# Fitting a helical minibinder to a GreA/GreB family elongation factor

The site on this target, a GreA/GreB family elongation factor from Bdellovibrionota, posed a mixed chemical problem. Its strands presented hydrophobic side chains beside polar backbone groups, while a neighboring helix carried a phenylalanine next to a cluster of acids. A binder had to cover the greasy surface without stripping water from polar groups and leaving them unpartnered. All structures and outcomes described here were computed, and none was measured experimentally.

Target sequence: MPNASALDKKKVIQHLISFLEEELRDLPKNDANLVQKQELESLLVMYRFLPARDHEPTDPIVPTSLVTLQIGSATTFAFIVPRGGGFITAVDGNPLQVLTPNSPLGEALLGRKTSDRVLVEIRGQKREYVIIASS

Starting 91-residue minibinder: QQQQRQEEEQAREILRAILQGIKRAMAKLRKMAGENEALQQEVERAEQRMIRMAELLEAMQPEDPPESVRRLMRLLQRMMRRLARKIARAR

Modelled complex:
Amino acid sequence: MPNASALDKKKVIQHLISFLEEELRDLPKNDANLVQKQELESLLVMYRFLPARDHEPTDPIVPTSLVTLQIGSATTFAFIVPRGGGFITAVDGNPLQVLTPNSPLGEALLGRKTSDRVLVEIRGQKREYVIIASS
Amino acid sequence: QQQQRQEEEQAREILRAILQGIKRAMAKLRKMAGENEALQQEVERAEQRMIRMAELLEAMQPEDPPESVRRLMRLLQRMMRRLARKIARAR
Repeated sequence: MPNASALDKKKVIQHLISFLEEELRDLPKNDANLVQKQELESLLVMYRFLPARDHEPTDPIVPTSLVTLQIGSATTFAFIVPRGGGFITAVDGNPLQVLTPNSPLGEALLGRKTSDRVLVEIRGQKREYVIIASS
Repeated sequence: QQQQRQEEEQAREILRAILQGIKRAMAKLRKMAGENEALQQEVERAEQRMIRMAELLEAMQPEDPPESVRRLMRLLQRMMRRLARKIARAR
């Protein structure tokens, strides 16, 4: 499974920090954006202190797990954050879903393990994901 | 539920606009790349990646769809600018 090990959690976390720094830099400096600015700054503090240690492949999925998923013939990656998810980015050319535990896929993944199949209902349609790897 | 459907429809409309913008930008980059096959492949891979990212966002059902779409738009613009600079240097 050569592509299953394409993403490194330490690199993912560093990328997310850089991504949020770019978002903060691009935010117009005015009073209307003060709350968003403060939220981005808070997220940056949290992300800088996220544990980068890989979990064991047999560990259940928790916040800070980096997950490789199969849906149909496609492979996709997800990183579960405690707060501030709900966006897409790309690390080393690999699209990455940044999920919170409250999202449909994030909630379905919590507590699951490698090899589990999860069904997620999105807009009335069921999708089946297979958990290929977690760290 | 009526408000949820309207927000999802708005998010889909914005994503369609993003996809059309990607198409137009990639066409310009393909012209810049000319007959350089390596650069043409880079543009194709970048376009496919950007389209895939938009599809992933559509499936995600984020809690704040307009904000999530705006973040993706800004990211894609940054990615396209980097690619354009790479192509310009290779000329």

At the outset, the binder's second helix laid M53, L56 and L57 around target I88. The following loop contributed M60 and Q61, and the third helix directed R74 and R78 at the target's acidic helix. Each mutant was built on, and compared with, the incumbent, meaning the best design up to that point.

## 1. Q61E, L75I and R78P

The Q61E, L75I, R78P mutant was predicted to bind less strongly than the starting design. Binder R78 had formed salt bridges with target E23 and D26, whereas proline made no lasting contact. I75 kept the leucine's partners, and E61 retained target I122 but lost P104. Proline, which removes the charge and tends to break helices, was the likeliest culprit, though it was not tested alone.

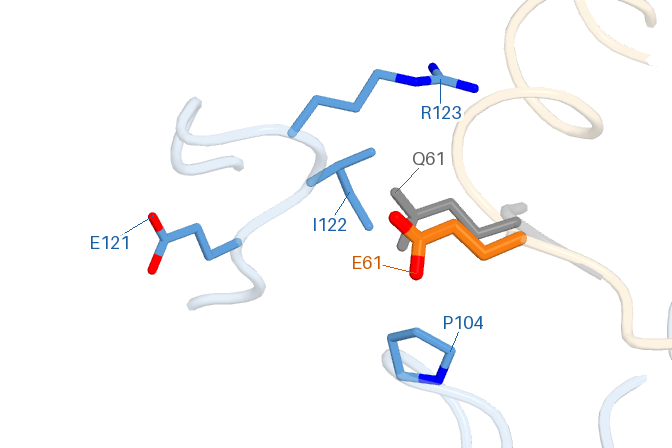
Q61E near target P104, E121, I122 and R123, with the old side chain gray, the new one orange and target residues blue. The close-ups each come from a single predicted structure, whose polar contacts are dashed; a bond that most other predictions lack is treated as absent in the text.

## 2. E8M, L57F and L75F

In the model, E8M, L57F and L75F together seemed unfavorable to binding. Binder L75 had rested against target F19 and T89, and phenylalanine reached H15 and A90 as well. F57 stayed on target I88, and position 8 had no stable partner before or after. Meanwhile, binder M60 lost target Q97 and binder R71 lost target E23, so the larger rings may have disturbed the surrounding fit.

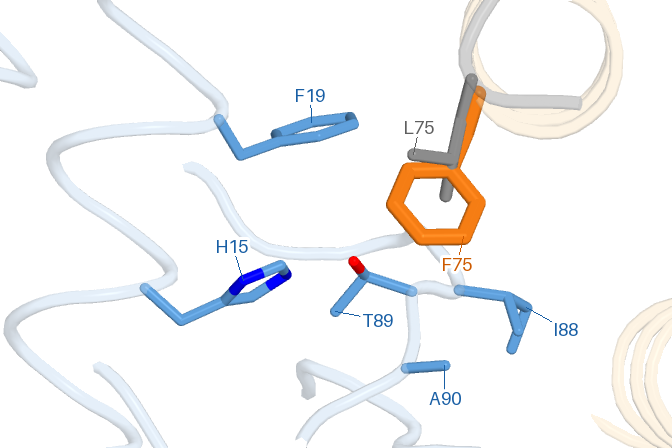
L75F among target H15, F19, I88, T89 and A90.

## 3. M53R, A59V and E63Q

Judged against the incumbent, M53R, A59V and E63Q greatly diminished predicted binding, and the binder could no longer be placed reliably. Binder A59 and E63 had only grazed the target, but M53 had nestled against target I88, T89, A90 and P95. Forcing a charge onto that largely nonpolar patch was the most plausible cause.

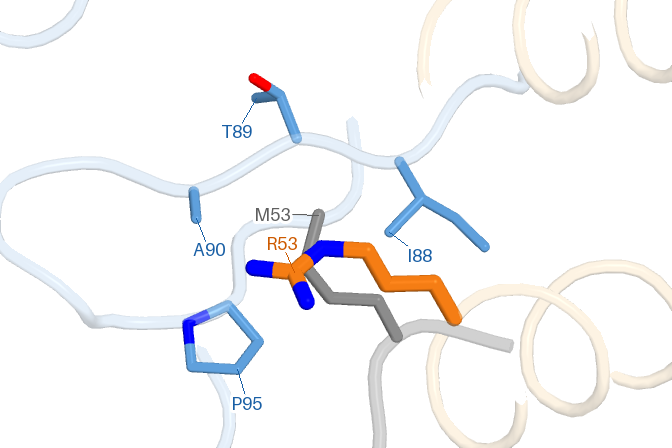
M53R beside target I88, T89, A90 and P95.

## 4. L56I and M60Q

The L56I, M60Q mutant was expected to bind more tightly than the starting design, and it became the incumbent. Isoleucine kept the leucine's contacts with target I88 and Q97 and added P95. In the binder's loop, M60 had lain across target G86, F87, I88, Q97 and L99. Glutamine covered less of that surface but hydrogen-bonded to the backbone of G86 and F87. An amide plausibly suited this polar backbone better than methionine, although either substitution could have supplied the gain.

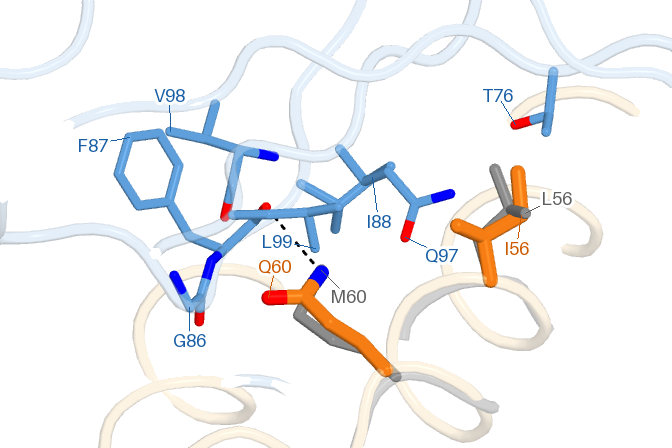
M60Q and L56I with target G86, F87, I88, Q97 and L99.

## 5. I56L and L57M

Next came I56L with L57M. The pair left predicted binding about the same, and the incumbent stayed. Restoring leucine at binder position 56 gave up target P95, while M57 touched target F87 and I88 just as L57 had. This hinted that Q60 accounted for much of the earlier gain, unless M57 was compensating for the missing isoleucine.

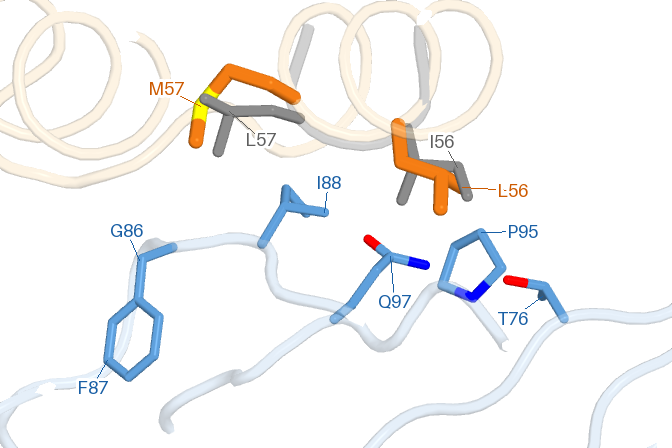
I56L and L57M near target F87, I88, P95 and Q97.

## 6. Q60F, R74S and L75R

Q60F, R74S and L75R were predicted to impair binding severely, and no trustworthy complex emerged. Each removed something the binder had been using. Phenylalanine could not reproduce Q60's hydrogen bonds, serine could not replace R74's salt bridge to target E23, and arginine brought a charge where L75 had covered target F19 and T89. Their shares of the damage could not be separated.

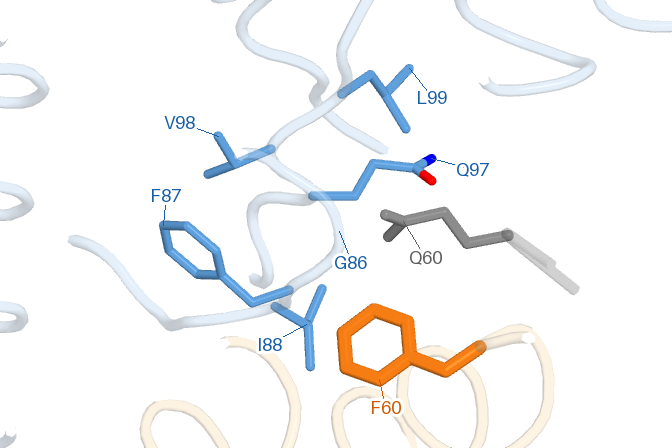
Q60F, laid onto the earlier design's pose, with target G86, F87, I88, Q97 and L99.

## 7. I56L and A59M

The I56L, A59M mutant was computed to bind less strongly. Binder A59 had merely brushed the target, and methionine reached far enough to lie against target R127. However, L56 again lacked the contact with target P95, and binder L57 lost target F87. Looser packing over the strands may have outweighed the new contact.

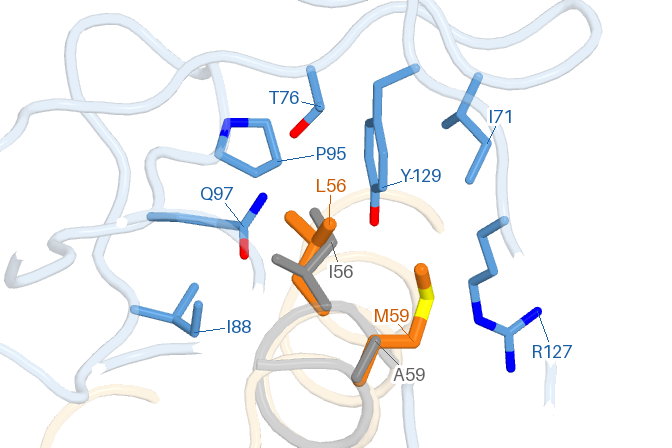
I56L and A59M with target I88, P95, Q97, R127 and Y129.

## 8. A59M and Q61D

Placed in the incumbent, A59M and Q61D appeared strongly unfavorable to modelled binding. M59 again met target R127, and D61 kept the glutamine's partners, target P104 and I122. Elsewhere, binder R49 and Q60 lost their hydrogen bonds to target G93 and G86, respectively, though Q60 found others. A short carboxylate beside nonpolar side chains may have been costly to desolvate, but the contacts did not clearly explain so large a drop.

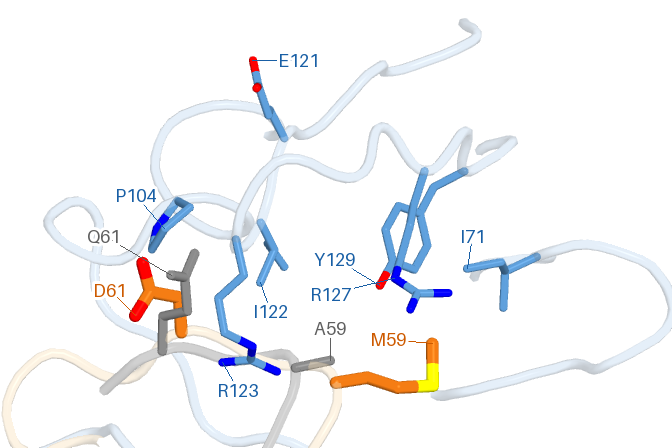
Q61D and A59M near target P104, E121, I122, R123 and R127.

## 9. A38E and I56L

Relative to the incumbent, A38E and I56L conferred much weaker predicted binding. Position 38, in the binder's second helix, made no persistent target contact as either residue. L56 lost target P95 and binder L57 lost target F87, as in mutant 7, which had suffered less. The interface therefore left the size of this loss unexplained.

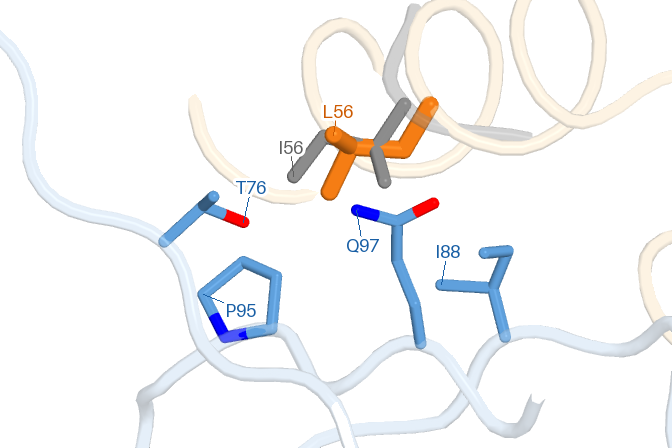
I56L beside target T76, I88, P95 and Q97.

## 10. Q61T and R74A

The Q61T, R74A mutant was expected to bind far more weakly, and its position on the target was uncertain. Alanine could not maintain binder R74's salt bridge to target E23, and the shorter, branched threonine might have fitted poorly where Q61 had met target P104 and I122. Either could have been responsible.

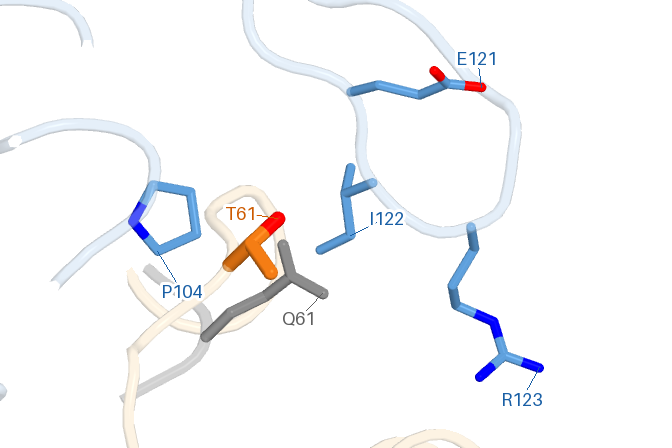
Q61T with target P104, E121, I122 and R123.

## 11. I56L and R71M

Now consider I56L with R71M. This combination hurt predicted binding badly. In the binder's third helix, R71 had only skimmed the surface, whereas methionine settled against target F19, E23 and F87. Once more, L56 lost target P95 and binder L57 lost target F87. Methionine beside aromatic rings looked chemically reasonable, so the strand packing was the more visible suspect, though hardly a full explanation.

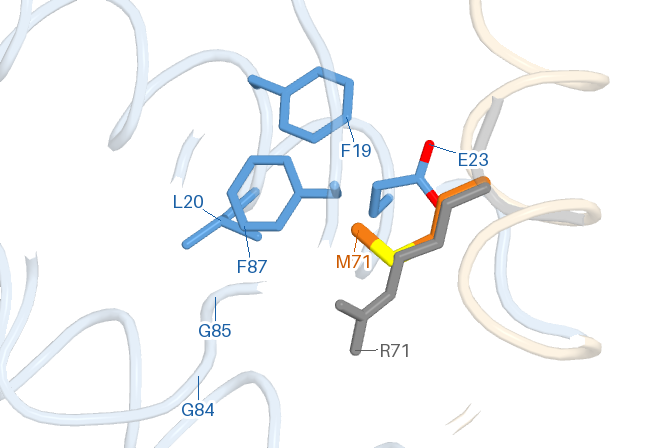
R71M among target F19, L20, E23, G84, G85 and F87.

## 12. E55D, Q61D and R71M

E55D, Q61D and R71M sharply impaired computed binding, leaving no dependable arrangement of the two chains. Binder E55 had no regular target partner, but aspartate is a poorer helix former and might have weakened the second helix. D61 also repeated a pattern from mutants 1 and 8, in which an acid at this loop position accompanied a loss.

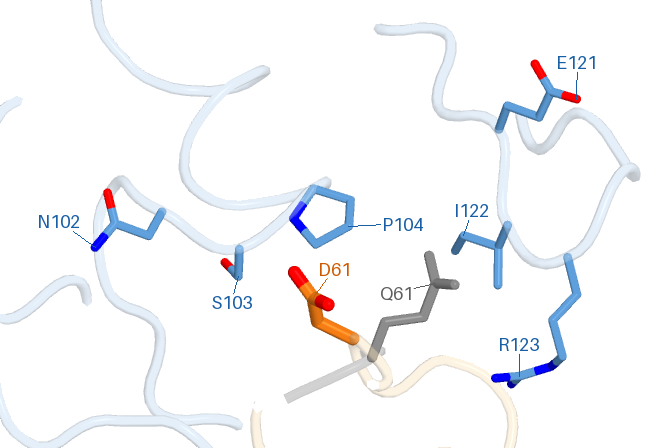
Q61D, superimposed on the earlier design's pose, near target N102, P104, E121, I122 and R123.

## 13. A59M, S68M and R71M

The A59M, S68M, R71M mutant was predicted to bind much less strongly, with no convincing bound position. Binder S68, in the third helix, had hydrogen-bonded to the backbone of target G86. Methionine lacks the hydroxyl and needs much more room, so it may have prevented a close approach. The other substitutions had each appeared in well-defined complexes, which pointed tentatively to S68M.

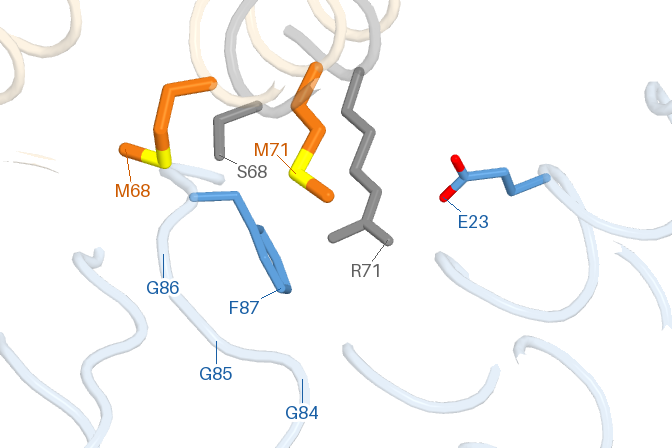
R71M and S68M beside target E23, G84, G85, G86 and F87.

## 14. R49W, R74N and R78Y

R49W, R74N and R78Y seemed highly unfavorable to binding in the model, which could not settle on a complex. Binder R49 had hydrogen-bonded to the backbone of target G93, R74 had paired with target E23, and R78 with target E22, E23 and D26. Neutralizing the arginines facing that acidic helix probably cost a great deal, and tryptophan's bulk may have added to it.

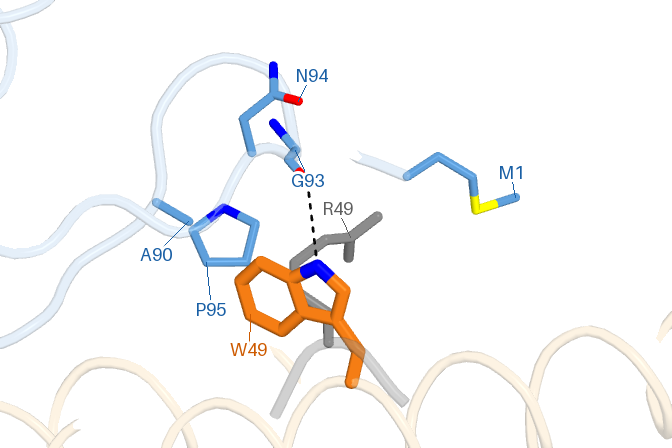
R49W near target A90, G93, N94 and P95.

## 15. R49H, M53S and R74G

Compared with the incumbent, R49H, M53S and R74G greatly reduced predicted binding, and the new contacts could not be read with confidence. Serine was presumably too small and polar to replace binder M53 over target I88, T89, A90 and P95. Glycine removed the charge facing target E23 and may have loosened the third helix. The effect of histidine near target G93 remained unknown.

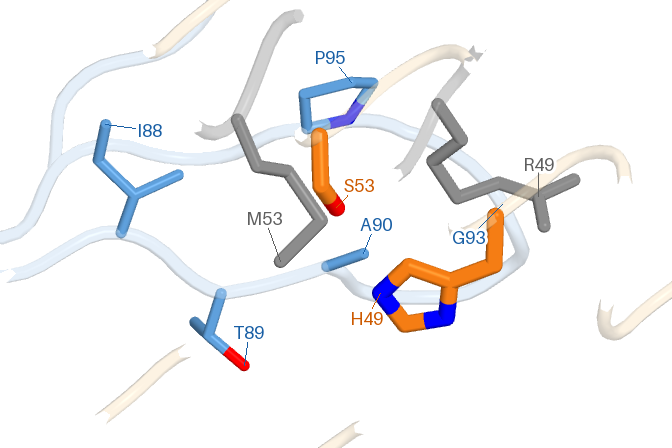
M53S and R49H with target I88, T89, A90, G93 and P95.

## 16. R52H and R71Q

The R52H, R71Q mutant was expected to hold the target far more weakly. In the binder's second helix, histidine preserved R52's contact with target P95 but not its hydrogen bond to the backbone of target T75. Q71 was as marginal as the arginine had been, and binder Q60 lost its bond to target G86. These missing hydrogen bonds may have contributed, though they seemed modest for such a decline.

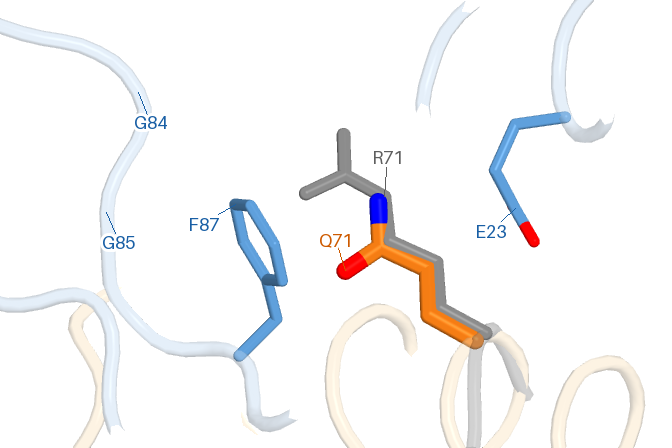
R71Q beside target E23, G84, G85 and F87.

## 17. R52Q and L57Q

Then there was R52Q with L57Q. The pair hurt predicted binding. Like histidine, Q52 kept target P95 without bonding to T75. Binder L57 had touched target F87 and I88, but glutamine held only I88, and nearby Q60 lost its bond to target G86 and its contact with L99. A polar amide was probably a poor match for those hydrophobic neighbors.

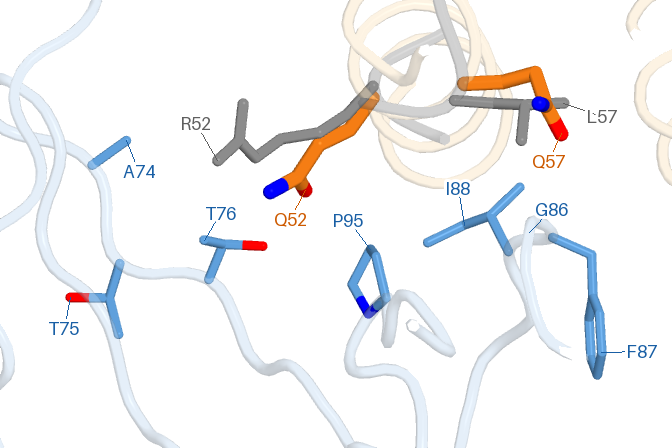
L57Q and R52Q with target T75, G86, F87, I88 and P95.

## 18. R49T, A59M and R71M

R49T, A59M and R71M were predicted to improve binding, and this mutant became the incumbent. The compact threonine preserved the arginine's hydrogen bond to the backbone of target G93. Where the old residues had hardly engaged, M59 lay against target R127 and M71 against target F19, E23 and F87. The binder's first helix also joined in, with E8 forming a salt bridge to target R123, although Q60 let go of target G86.

Both methionines had appeared in losing mutants, always alongside I56L, Q61D or S68M. Those companions may have masked a benefit, or R49T may have supplied it.

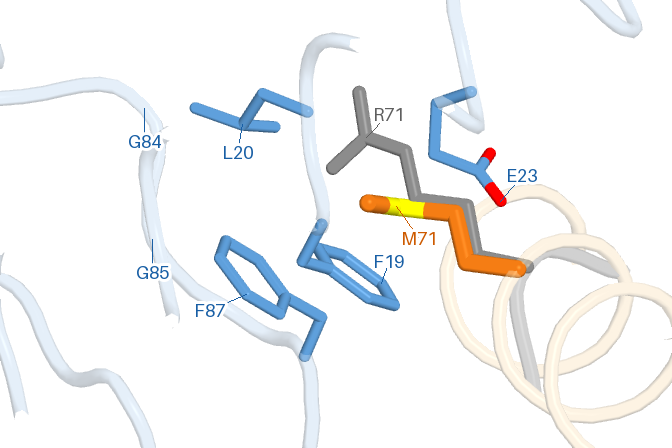
R71M with target F19, L20, E23, G84, G85 and F87.

## What this target wants from a binder

The best design overall was mutant 18, which carried R49T, L56I, A59M, M60Q and R71M and was predicted to bind far better than the start, with a confidently modelled interface.

Its sequence: QQQQRQEEEQAREILRAILQGIKRAMAKLRKMAGENEALQQEVERAEQTMIRMAEILEMQQPEDPPESVRMLMRLLQRMMRRLARKIARAR

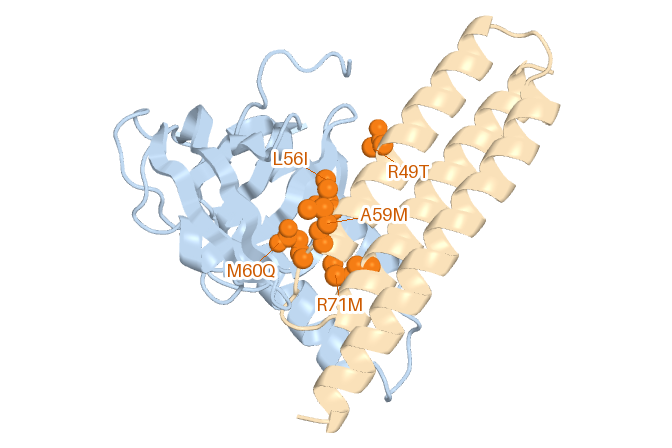
The whole final complex, with the target pale blue, the binder pale orange and side chains that differ from the start as orange spheres.

The predictions favored a hydrophobic center, with binder M53, I56 and L57 gathered around target I88, and binder M71 and L75 covering target F19. Around it they favored neutral polar side chains, with binder T49 and S68 bonding to the backbone of target G93 and G86, and binder Q61 beside target P104. Binder Q60 ended up bonded to target Y129 and, through its own backbone, to R123, so its earlier partners were apparently exchangeable. At the edges, the favored design kept R52 by target P95, M59 by target R127, and positive R74 and R78 facing target E22, E23 and D26.

The predictions disfavored mutants that put polar or charged residues at binder positions 53, 57 or 75, phenylalanines at both 57 and 75, an acid at 61 or bulk at 68, as well as those that removed arginine from 52, 74 or 78. Because every mutant combined substitutions, these preferences remained inferences about individual positions. Extra contacts alone were a poor guide, since several mutants gained them and still fared worse.